A tryptophan sits on a loop between helices in the target, an XRE-family DNA-binding transcriptional regulator from Paenibacillaceae. The binder is an antibody Fv that covers this loop and the helices around it. All structures and binding outcomes here are computed, and none has been tested by experiment.

Target sequence: MLIWMLRSLMADRGIWSGAELARLLEERAGYRLSAPSISALLTQQPRQMKADTLDALCTALDCTPGELWRHTPRGQAEGA

Starting design: VH: EVQLVESGGGLVQPGGSLRLSCAASGFTLSNSVVHWVRQAPGKGLEWVASILPEDGVTYYADSVKGRFTISADTSKNTAYLQMNSLRAEDTAVYYCARMSIFDPIFYWGQGTLVTVSS VL: DIQMTQSPSSLSASVGDRVTITCRASQSISDSLAWYQQKPGKAPKLLIYSASSLLSGVPSRFSGSRSGTDFTLTISSLQPEDFATYYCQQYGSRYPTFGQGTKVEIK

Computed backbone of the complex, before any changes:
């Protein structure tokens, strides 16, 4: 099971809004996402993602892919 | 229209407790960051605590950590600040402020006065 | 913690004056800075966000700029309703912090 951790990782790093995330993606990763794409990432768990987008998010947030998509092996519930 | 209304302030003795409420309208708390910010009489603005109501993530200023608890009830569209072990230096107007998770624009309530005095 | 050093703490000015208030962040916050106006007995009112973006409905005499970690609020021609206390606020870290305020008084 994968848990989407974007908003929590943002808050831990002092990134409180999608507008700020968009700016840091551009500043730190040279990567531009549209406002609707940012909004979708903040409100929904993505079913799939381009490797470039994943790389840019991890770069902007200084995190690993596993921190962004926290994995719990199948057959186990995520710890509450 | 976005609106925040604080309530629950009052006079309390040192060591006492109060619970502040921040009732929101014109937006949903689920897509919000809520901050409590206080202002002592004649002083500047001081951040107190923050919550992401949908995510349940909370942060506290060192001056209040362990004494104050921020919470939210998204079904009532209301955030709360439980203040325990109150001290004279906690005397202030307490503002509830909201930022959407999309844009860095703060909307402020009118404030509620907390006075901690013997 | 990111500290915001705001100057001056107070100033006296006349209607029509150009007023400049500065804030310095203790470390980089990019453009994550807001400016607020507060009148006695009222909540802070947002003027500028993202360092230089003027909130809709705020008069164009207000402007903001950034140079590195130095931020400036400028009132190009002070009006009677502008006598107030002004605060900067950063939101580029784990939680917001504020400058100590600048009281703008009538001369």
């Amino acid at each position: 099971m994968l848990i989407w951790m974007l908003r929590s990782l943002m808050a831990d790093r002092g990134i409180w809004s999608g507008a700020e995330l968009a700016r840091l993606l551009e500043e730190r990763a040279g990567y531009r996402l549209s406002a609707p794409s940012i909004s979708a990432l903040l409100t929904q768990q993505p079913r799939q993602m381009k490797a470039d987008t994943l790389d840019a998010l991890c770069t902007a947030l200084d995190c690993t892919p596993g921190e962004l998509w926290r994995h719990t092996p199948r057959g186990q519930a995520e710890g509450a | 229209e976005v609106q925040l209304v604080e309530s629950g302030g009052g006079l309390v003795q040192p060591g006492g407790s109060l619970r502040l409420s921040c009732a929101a309208s014109g937006f949903t708390l689920s897509n919000s960051v809520v901050h409590w910010v206080r202002q002592a009489p004649g002083k500047g603005l001081e951040w107190v605590a923050s919550i992401l109501p949908e995510d349940g993530v909370t942060y506290y200023a060192d001056s209040v950590k362990g004494r104050f608890t921020i919470s939210a009830d998204t079904s009532k569209n209301t955030a709360y600040l439980q203040m325990n072990s109150l001290r004279a230096e906690d005397t202030a107007v307490y503002y509830c402020a909201r930022m959407s998770i999309f844009d860095p624009i703060f909307y402020w309530g009118q404030g509620t006065l907390v006075t901690v005095s013997s | 913690d990111i500290q915001m050093t705001q100057s001056p703490s107070s100033l006296s000015a006349s209607v029509g004056d150009r007023v400049t208030i500065t804030c310095r962040a203790s470390q980089s916050i990019s453009d994550s800075l807001a400016w607020y106006q507060q009148k006695p007995g009222k909540a802070p009112k947002l003027l500028i966000y993202s360092a230089s973006s003027l909130l809709s409905g705020v008069p164009s005499r207000f402007s903001g700029s950034r140079s590195g970690t130095d931020f400036t609020l400028t009132i190009s021609s002070l009006q009677p309703e502008d006598f107030a206390t002004y605060y900067c606020q950063q939101y580029g870290s784990r939680y917001p912090t504020f400058g100590q305020g600048t009281k703008v008084e009538i001369k």

Heavy- and light-chain residues carry the prefixes H: and L:, and unprefixed residues belong to the target. Numbering runs sequentially along each chain, with no antibody scheme applied.

In the starting design, that tryptophan, Trp16, lies against H:Val33, H:Tyr59 and H:Met99. CDR-H2 meets the helix bearing Arg7, Ala11 and Asp12, while CDR-H3 touches Gly18 and Ala19 and reaches across to Ser39, Leu42 and Thr43. The light chain faces Glu20, Arg23 and Glu27. Each mutant is one swap made on the working design, the best so far, and is compared with it.

The first swap is H:Asp55 to Ser, in CDR-H2, where the aspartate lies against Arg7 and forms a salt bridge with it. The mutant is predicted to bind more loosely and is set aside. The model cannot place it on the target with confidence, so there are no new contacts to read. Losing the negative charge opposite Arg7 is the likely cause.

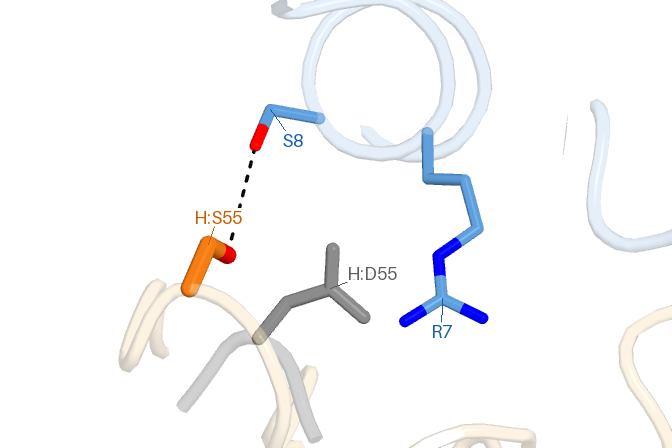
H:Asp55 to Ser beside Arg7 and Ser8, with the old side chain in gray, the new one in orange and the target's residues in blue. The close-ups each come from a single predicted structure, whose polar contacts are dashed; the discussion ignores those that don't recur across predictions.

The binder is changed by H:Asp103 to Glu, at a CDR-H3 position that only grazes Ser17 and Ala19. What follows is a predicted gain in binding, and the mutant becomes the working design. Glutamate touches the same residues just as lightly, but L:Pro96 now rests on Trp16 and the backbone of L:Tyr91 hydrogen-bonds to it. The longer side chain may act indirectly, by changing how the loops settle around the tryptophan.

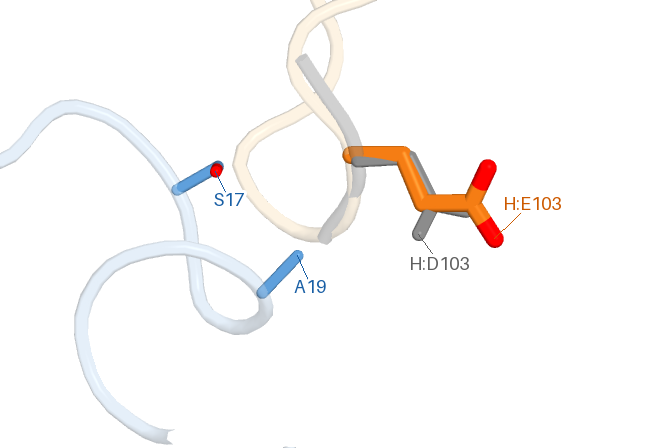
H:Asp103 to Glu, shown with Ser17 and Ala19.

Next is L:Ser32 to Gly, in CDR-L1, where the serine hydrogen-bonds to Glu20 and Arg23. Set against the working design, the mutant is expected to bind more weakly. Glycine keeps no stable contact with the target, L:Ser30 loses its hydrogen bond to Arg23, and L:Pro96 leaves Trp16. The small hydroxyl probably helps hold this loop against the charged helix.

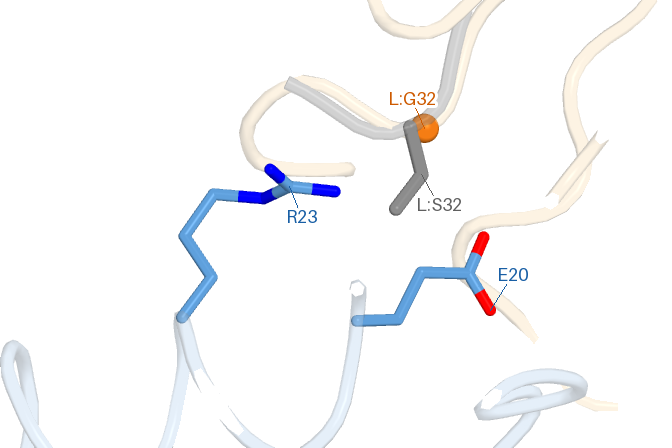
L:Ser32 to Gly, shown with Glu20 and Arg23.

L:Asp31 to Ala alters the neighbouring residue, which rests against Arg23 without a salt bridge. The swap is predicted to strengthen binding and is carried forward. Alanine keeps the contact with Arg23, while H:Met99 picks up Ser17 and H:Pro104 picks up Glu20. The hydrogen bonds from L:Ser32 to Glu20 and from L:Tyr91 to Trp16 disappear. Plausibly, an unpaired carboxylate is a burden near a helix that also carries Glu20 and Glu27, and a methyl group is all this contact needs.

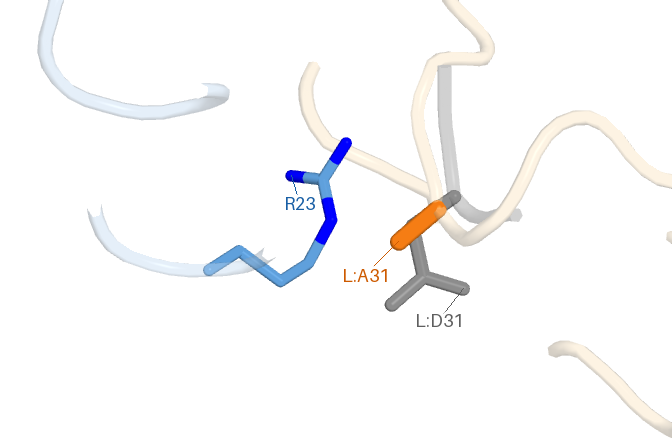
L:Asp31 to Ala, shown with Arg23.

H:Tyr59 to Arg replaces a CDR-H2 ring that lies on Ala11 and Trp16 and hydrogen-bonds to both the side chain and the backbone of Asp12. The computed consequence is weakened binding, so the tyrosine stays. Arginine forms a salt bridge with Asp12, L:Arg94 trades its packing on that residue for a hydrogen bond to its backbone, and H:Val57 meets Ser8. However, position 59 no longer covers Ala11 or Trp16, and H:Pro104 leaves Glu20. An exposed charge pair seems a poor substitute for a residue that supplies both nonpolar surface and hydrogen bonds.

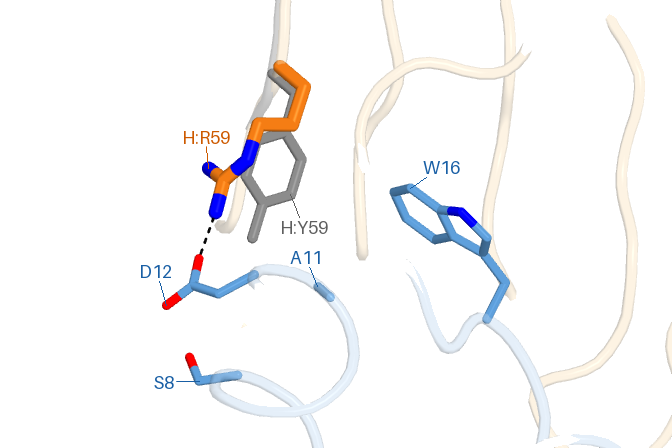
H:Tyr59 to Arg, shown with Ser8, Ala11, Asp12 and Trp16.

In CDR-L3, L:Tyr91 to Val exchanges a residue that lies against Glu20. All told, this mutant is predicted to bind the target more weakly. Valine only brushes Gly14, Trp16 and Glu20, and H:Met99 loses touch with Ser17. The short, branched side chain probably cannot fill the space that the ring occupies.

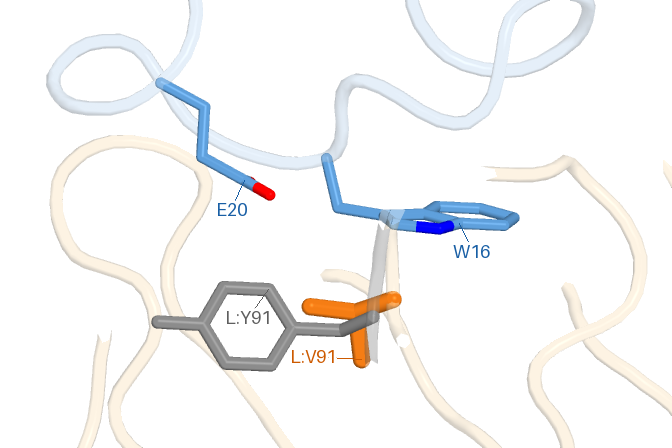
L:Tyr91 to Val, shown with Trp16 and Glu20.

H:Pro104 to Asn changes the CDR-H3 residue that also rests on Glu20. Compared with the working design, it produces much looser predicted binding. Yet polar contacts appear: asparagine hydrogen-bonds to Ser17 and Glu20, L:Ser32 regains Glu20, L:Arg66 pairs with Glu27, and L:Ser93 makes a backbone hydrogen bond with Gly14. Meanwhile H:Phe102 loses its backbone bond to Gly18, H:Glu54 leaves Arg7 and L:Ala31 leaves Arg23. Proline restricts the backbone, and it may be holding CDR-H3 in a shape worth more than the added bonds.

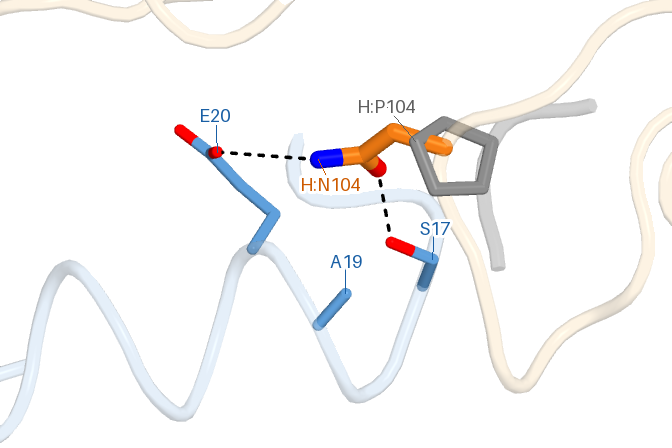
H:Pro104 to Asn, shown with Ser17, Ala19 and Glu20.

The same proline, still against Glu20 in the working design, is changed by H:Pro104 to Thr. The predicted result is impaired binding. Threonine hydrogen-bonds to Ser17 but gives up the packing on Glu20, and the contacts of H:Ser50 with Trp16 and H:Met99 with Ser17 go too. The backbone bond between H:Phe102 and Gly18 is again lost, which supports the idea that proline sets the shape of the loop. It stays in place.

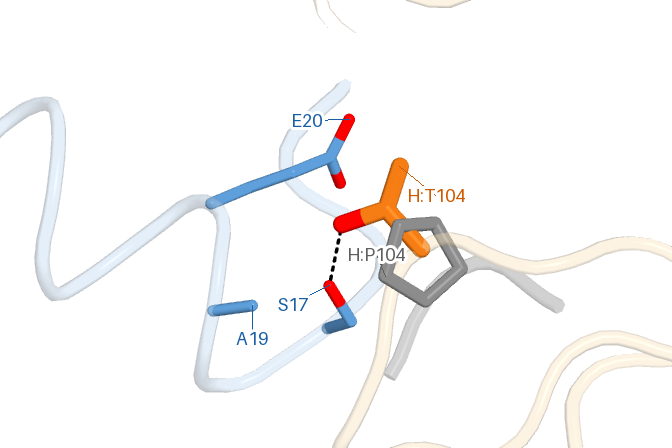
H:Pro104 to Thr, shown with Ser17, Ala19 and Glu20.

H:Val57 to Ile adds a carbon to a CDR-H2 side chain that just reaches Ser8. The mutant and the working design are predicted to bind about equally, and valine is retained. Isoleucine sits more fully on Ser8, but H:Leu52 and H:Glu54 come away from Arg7, and H:Ser50 from Trp16. The gain and the losses may simply cancel.

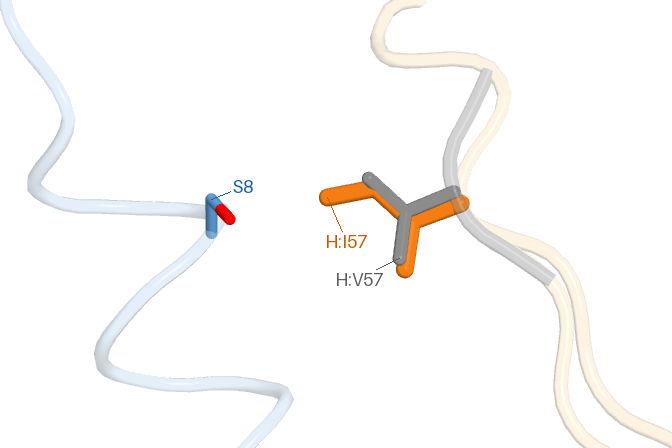
H:Val57 to Ile, shown with Ser8.

H:Asp55 to Ala returns to the aspartate that rests on Arg7 and pairs with its charge. In the calculation, this swap weakens binding greatly. Alanine makes only glancing contact with Ser8, and H:Leu52 also loses Arg7. Farther away, H:Met99 leaves Ser17 and H:Pro104 leaves Glu20. Since neither serine nor alanine stands in for aspartate, the salt bridge looks like an anchor for this side of the interface.

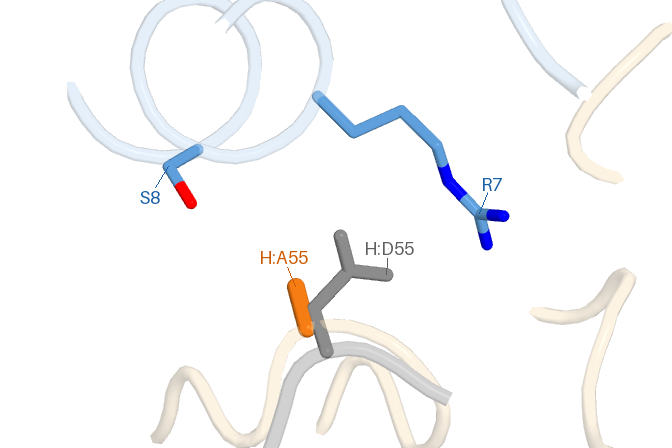
H:Asp55 to Ala, shown with Arg7 and Ser8.

H:Met99 to His replaces a flexible CDR-H3 side chain that touches Trp16 and Ser17. The modelled consequence is strengthened binding, and this mutant takes over as the working design. Histidine keeps the contact with Trp16 but not with Ser17, and H:Glu54 eases away from Arg7. No new contact explains the gain, though a compact, flat ring may fit the indole better than methionine does.

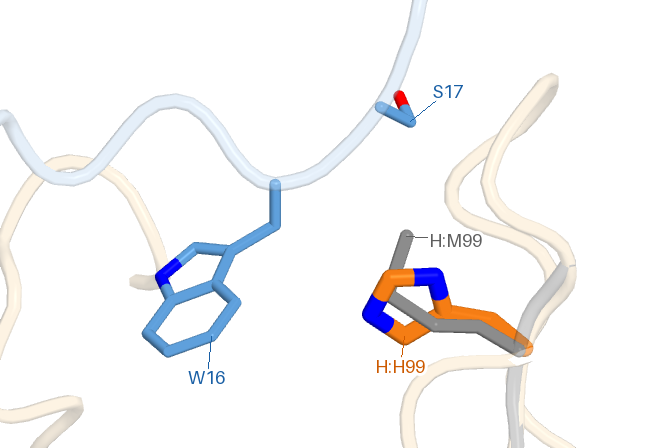
H:Met99 to His, shown with Trp16 and Ser17.

H:Glu54 to Trp alters a CDR-H2 residue that now only skims Arg7. Overall, the mutant is expected to bind far more weakly. The new indole lies on Arg7, which also gains hydrogen bonds to H:Asn31 and the backbone of H:Ser30. But H:Asp55 loses both its packing and its salt bridge with Arg7, bonding to Ser8 instead, and H:Leu52 loses the arginine as well. The bulky ring appears to draw Arg7 away from its charge partner, and the swap also removes a nearby negative charge.

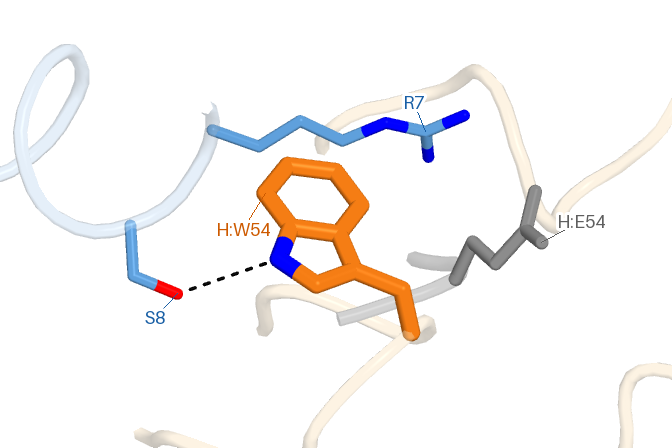
H:Glu54 to Trp, shown with Arg7 and Ser8.

H:Phe102 to Ile changes the CDR-H3 residue whose ring lies on Ser39, Leu42 and Thr43 and whose backbone hydrogen-bonds to those of Gly18 and Ala19. Relative to the working design, it gives looser binding in the model. Isoleucine keeps the backbone bonds, adds one to Ser17 and still touches Ser39 and Leu42, with H:Ile101 joining it on Leu42. It no longer reaches Thr43. The patch probably needs the breadth of an aromatic ring, beyond hydrophobicity alone.

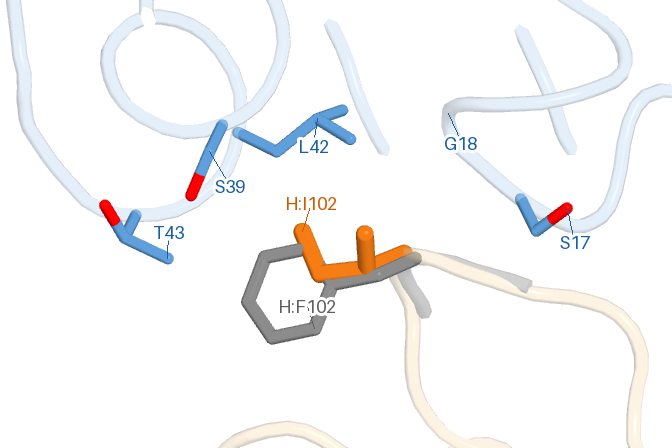
H:Phe102 to Ile, shown with Ser17, Gly18, Ser39, Leu42 and Thr43.

The binder is changed by L:Tyr91 to Arg, again at the ring that rests on Glu20. A large loss of binding is predicted to follow. The mutant finds no reliable placement on the target, so nothing shows whether arginine could pair with the glutamate. Taken with the valine mutant, this suggests that the position depends on the shape of the ring, which a complementary charge does not replace.

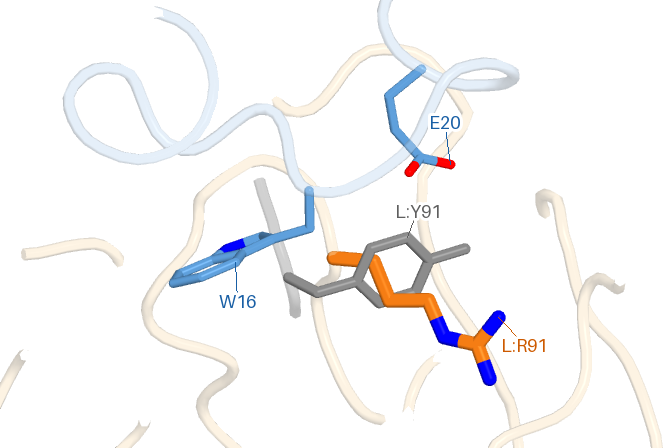
L:Tyr91 to Arg, with the mutant laid onto the working design's pose and shown with Trp16 and Glu20.

L:Ser30 to Gln lengthens a CDR-L1 residue that hydrogen-bonds to Arg23 and Glu27. Of the two designs, the mutant is the weaker predicted binder. Glutamine lies on Leu24 and makes neither hydrogen bond, although H:Glu54 gains contact with Arg7 and H:Ile101 with Leu42. The longer side chain probably overshoots the spot where a short hydroxyl can link the oppositely charged pair.

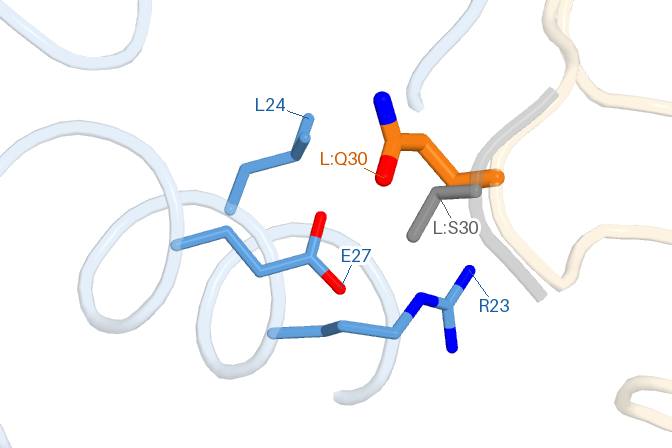
L:Ser30 to Gln, shown with Arg23, Leu24 and Glu27.

L:Ser32 to Arg replaces a serine that at this stage hydrogen-bonds only to Arg23. The swap is predicted to weaken binding sharply and is not kept. Arginine lies against Glu20 without forming a salt bridge, and H:Ile101 touches Leu42. Arg23 loses its contacts with L:Ser30, L:Ala31 and position 32, and H:Tyr59 loses its bond to the Asp12 backbone. As with glycine, removing the hydroxyl seems to loosen the hold on Arg23, and here bulk and a like charge probably add to the cost.

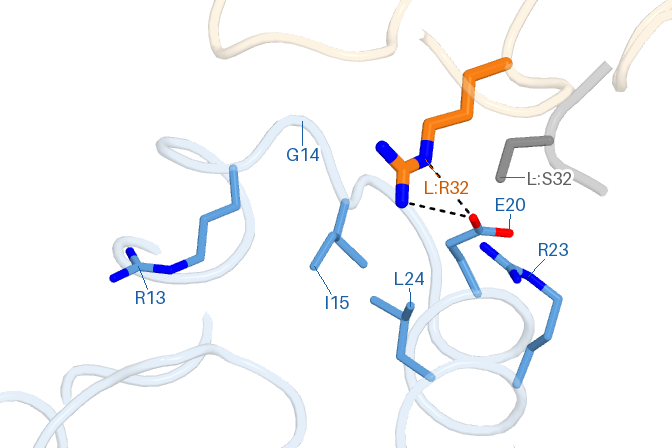
L:Ser32 to Arg, shown with Glu20, Arg23 and the nearby Arg13, Gly14, Ile15 and Leu24.

The best design carries H:Asp103 to Glu, L:Asp31 to Ala and H:Met99 to His. Its interface is modelled with confidence, and it is predicted to bind far better than the starting design.

Final design: VH: EVQLVESGGGLVQPGGSLRLSCAASGFTLSNSVVHWVRQAPGKGLEWVASILPEDGVTYYADSVKGRFTISADTSKNTAYLQMNSLRAEDTAVYYCARHSIFEPIFYWGQGTLVTVSS VL: DIQMTQSPSSLSASVGDRVTITCRASQSISASLAWYQQKPGKAPKLLIYSASSLLSGVPSRFSGSRSGTDFTLTISSLQPEDFATYYCQQYGSRYPTFGQGTKVEIK

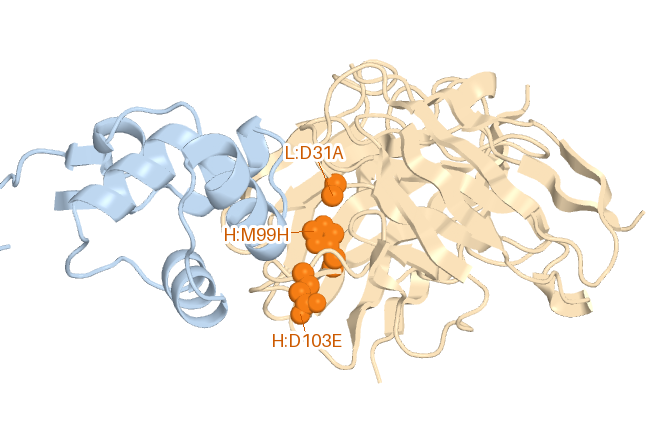
The whole final complex, with the target in pale blue, the binder in pale orange and the side chains that differ from the start as orange spheres.

For this target, the predictions favor a binder that encloses Trp16. H:Val33, H:His35, H:Ser50, H:Leu52, H:Tyr59, H:His99 and L:Pro96 surround it, and the backbone of L:Ser93 hydrogen-bonds to it. Histidine is preferred to methionine at H:99, and tyrosine suits H:59, where it also engages Ala11 and Asp12. Arg7 calls for an acidic partner at H:55. In CDR-H3, the models favor a broad aromatic ring at H:102 over Ser39, Leu42 and Thr43, glutamate at H:103, and proline at H:104, which appears to preserve the backbone pairing with Gly18. The helix bearing Glu20, Arg23 and Glu27 is best met by a ring at L:91, small hydroxyls at L:30 and L:32, and a small neutral residue at L:31.

The same predictions argue against bulk at H:54, a neutral residue at H:55, and arginine at H:59, L:32 or L:91, however close an acidic target residue may be. They also disfavor new hydrogen bonds that come at the cost of ring packing, the Arg7 salt bridge or the shape of CDR-H3.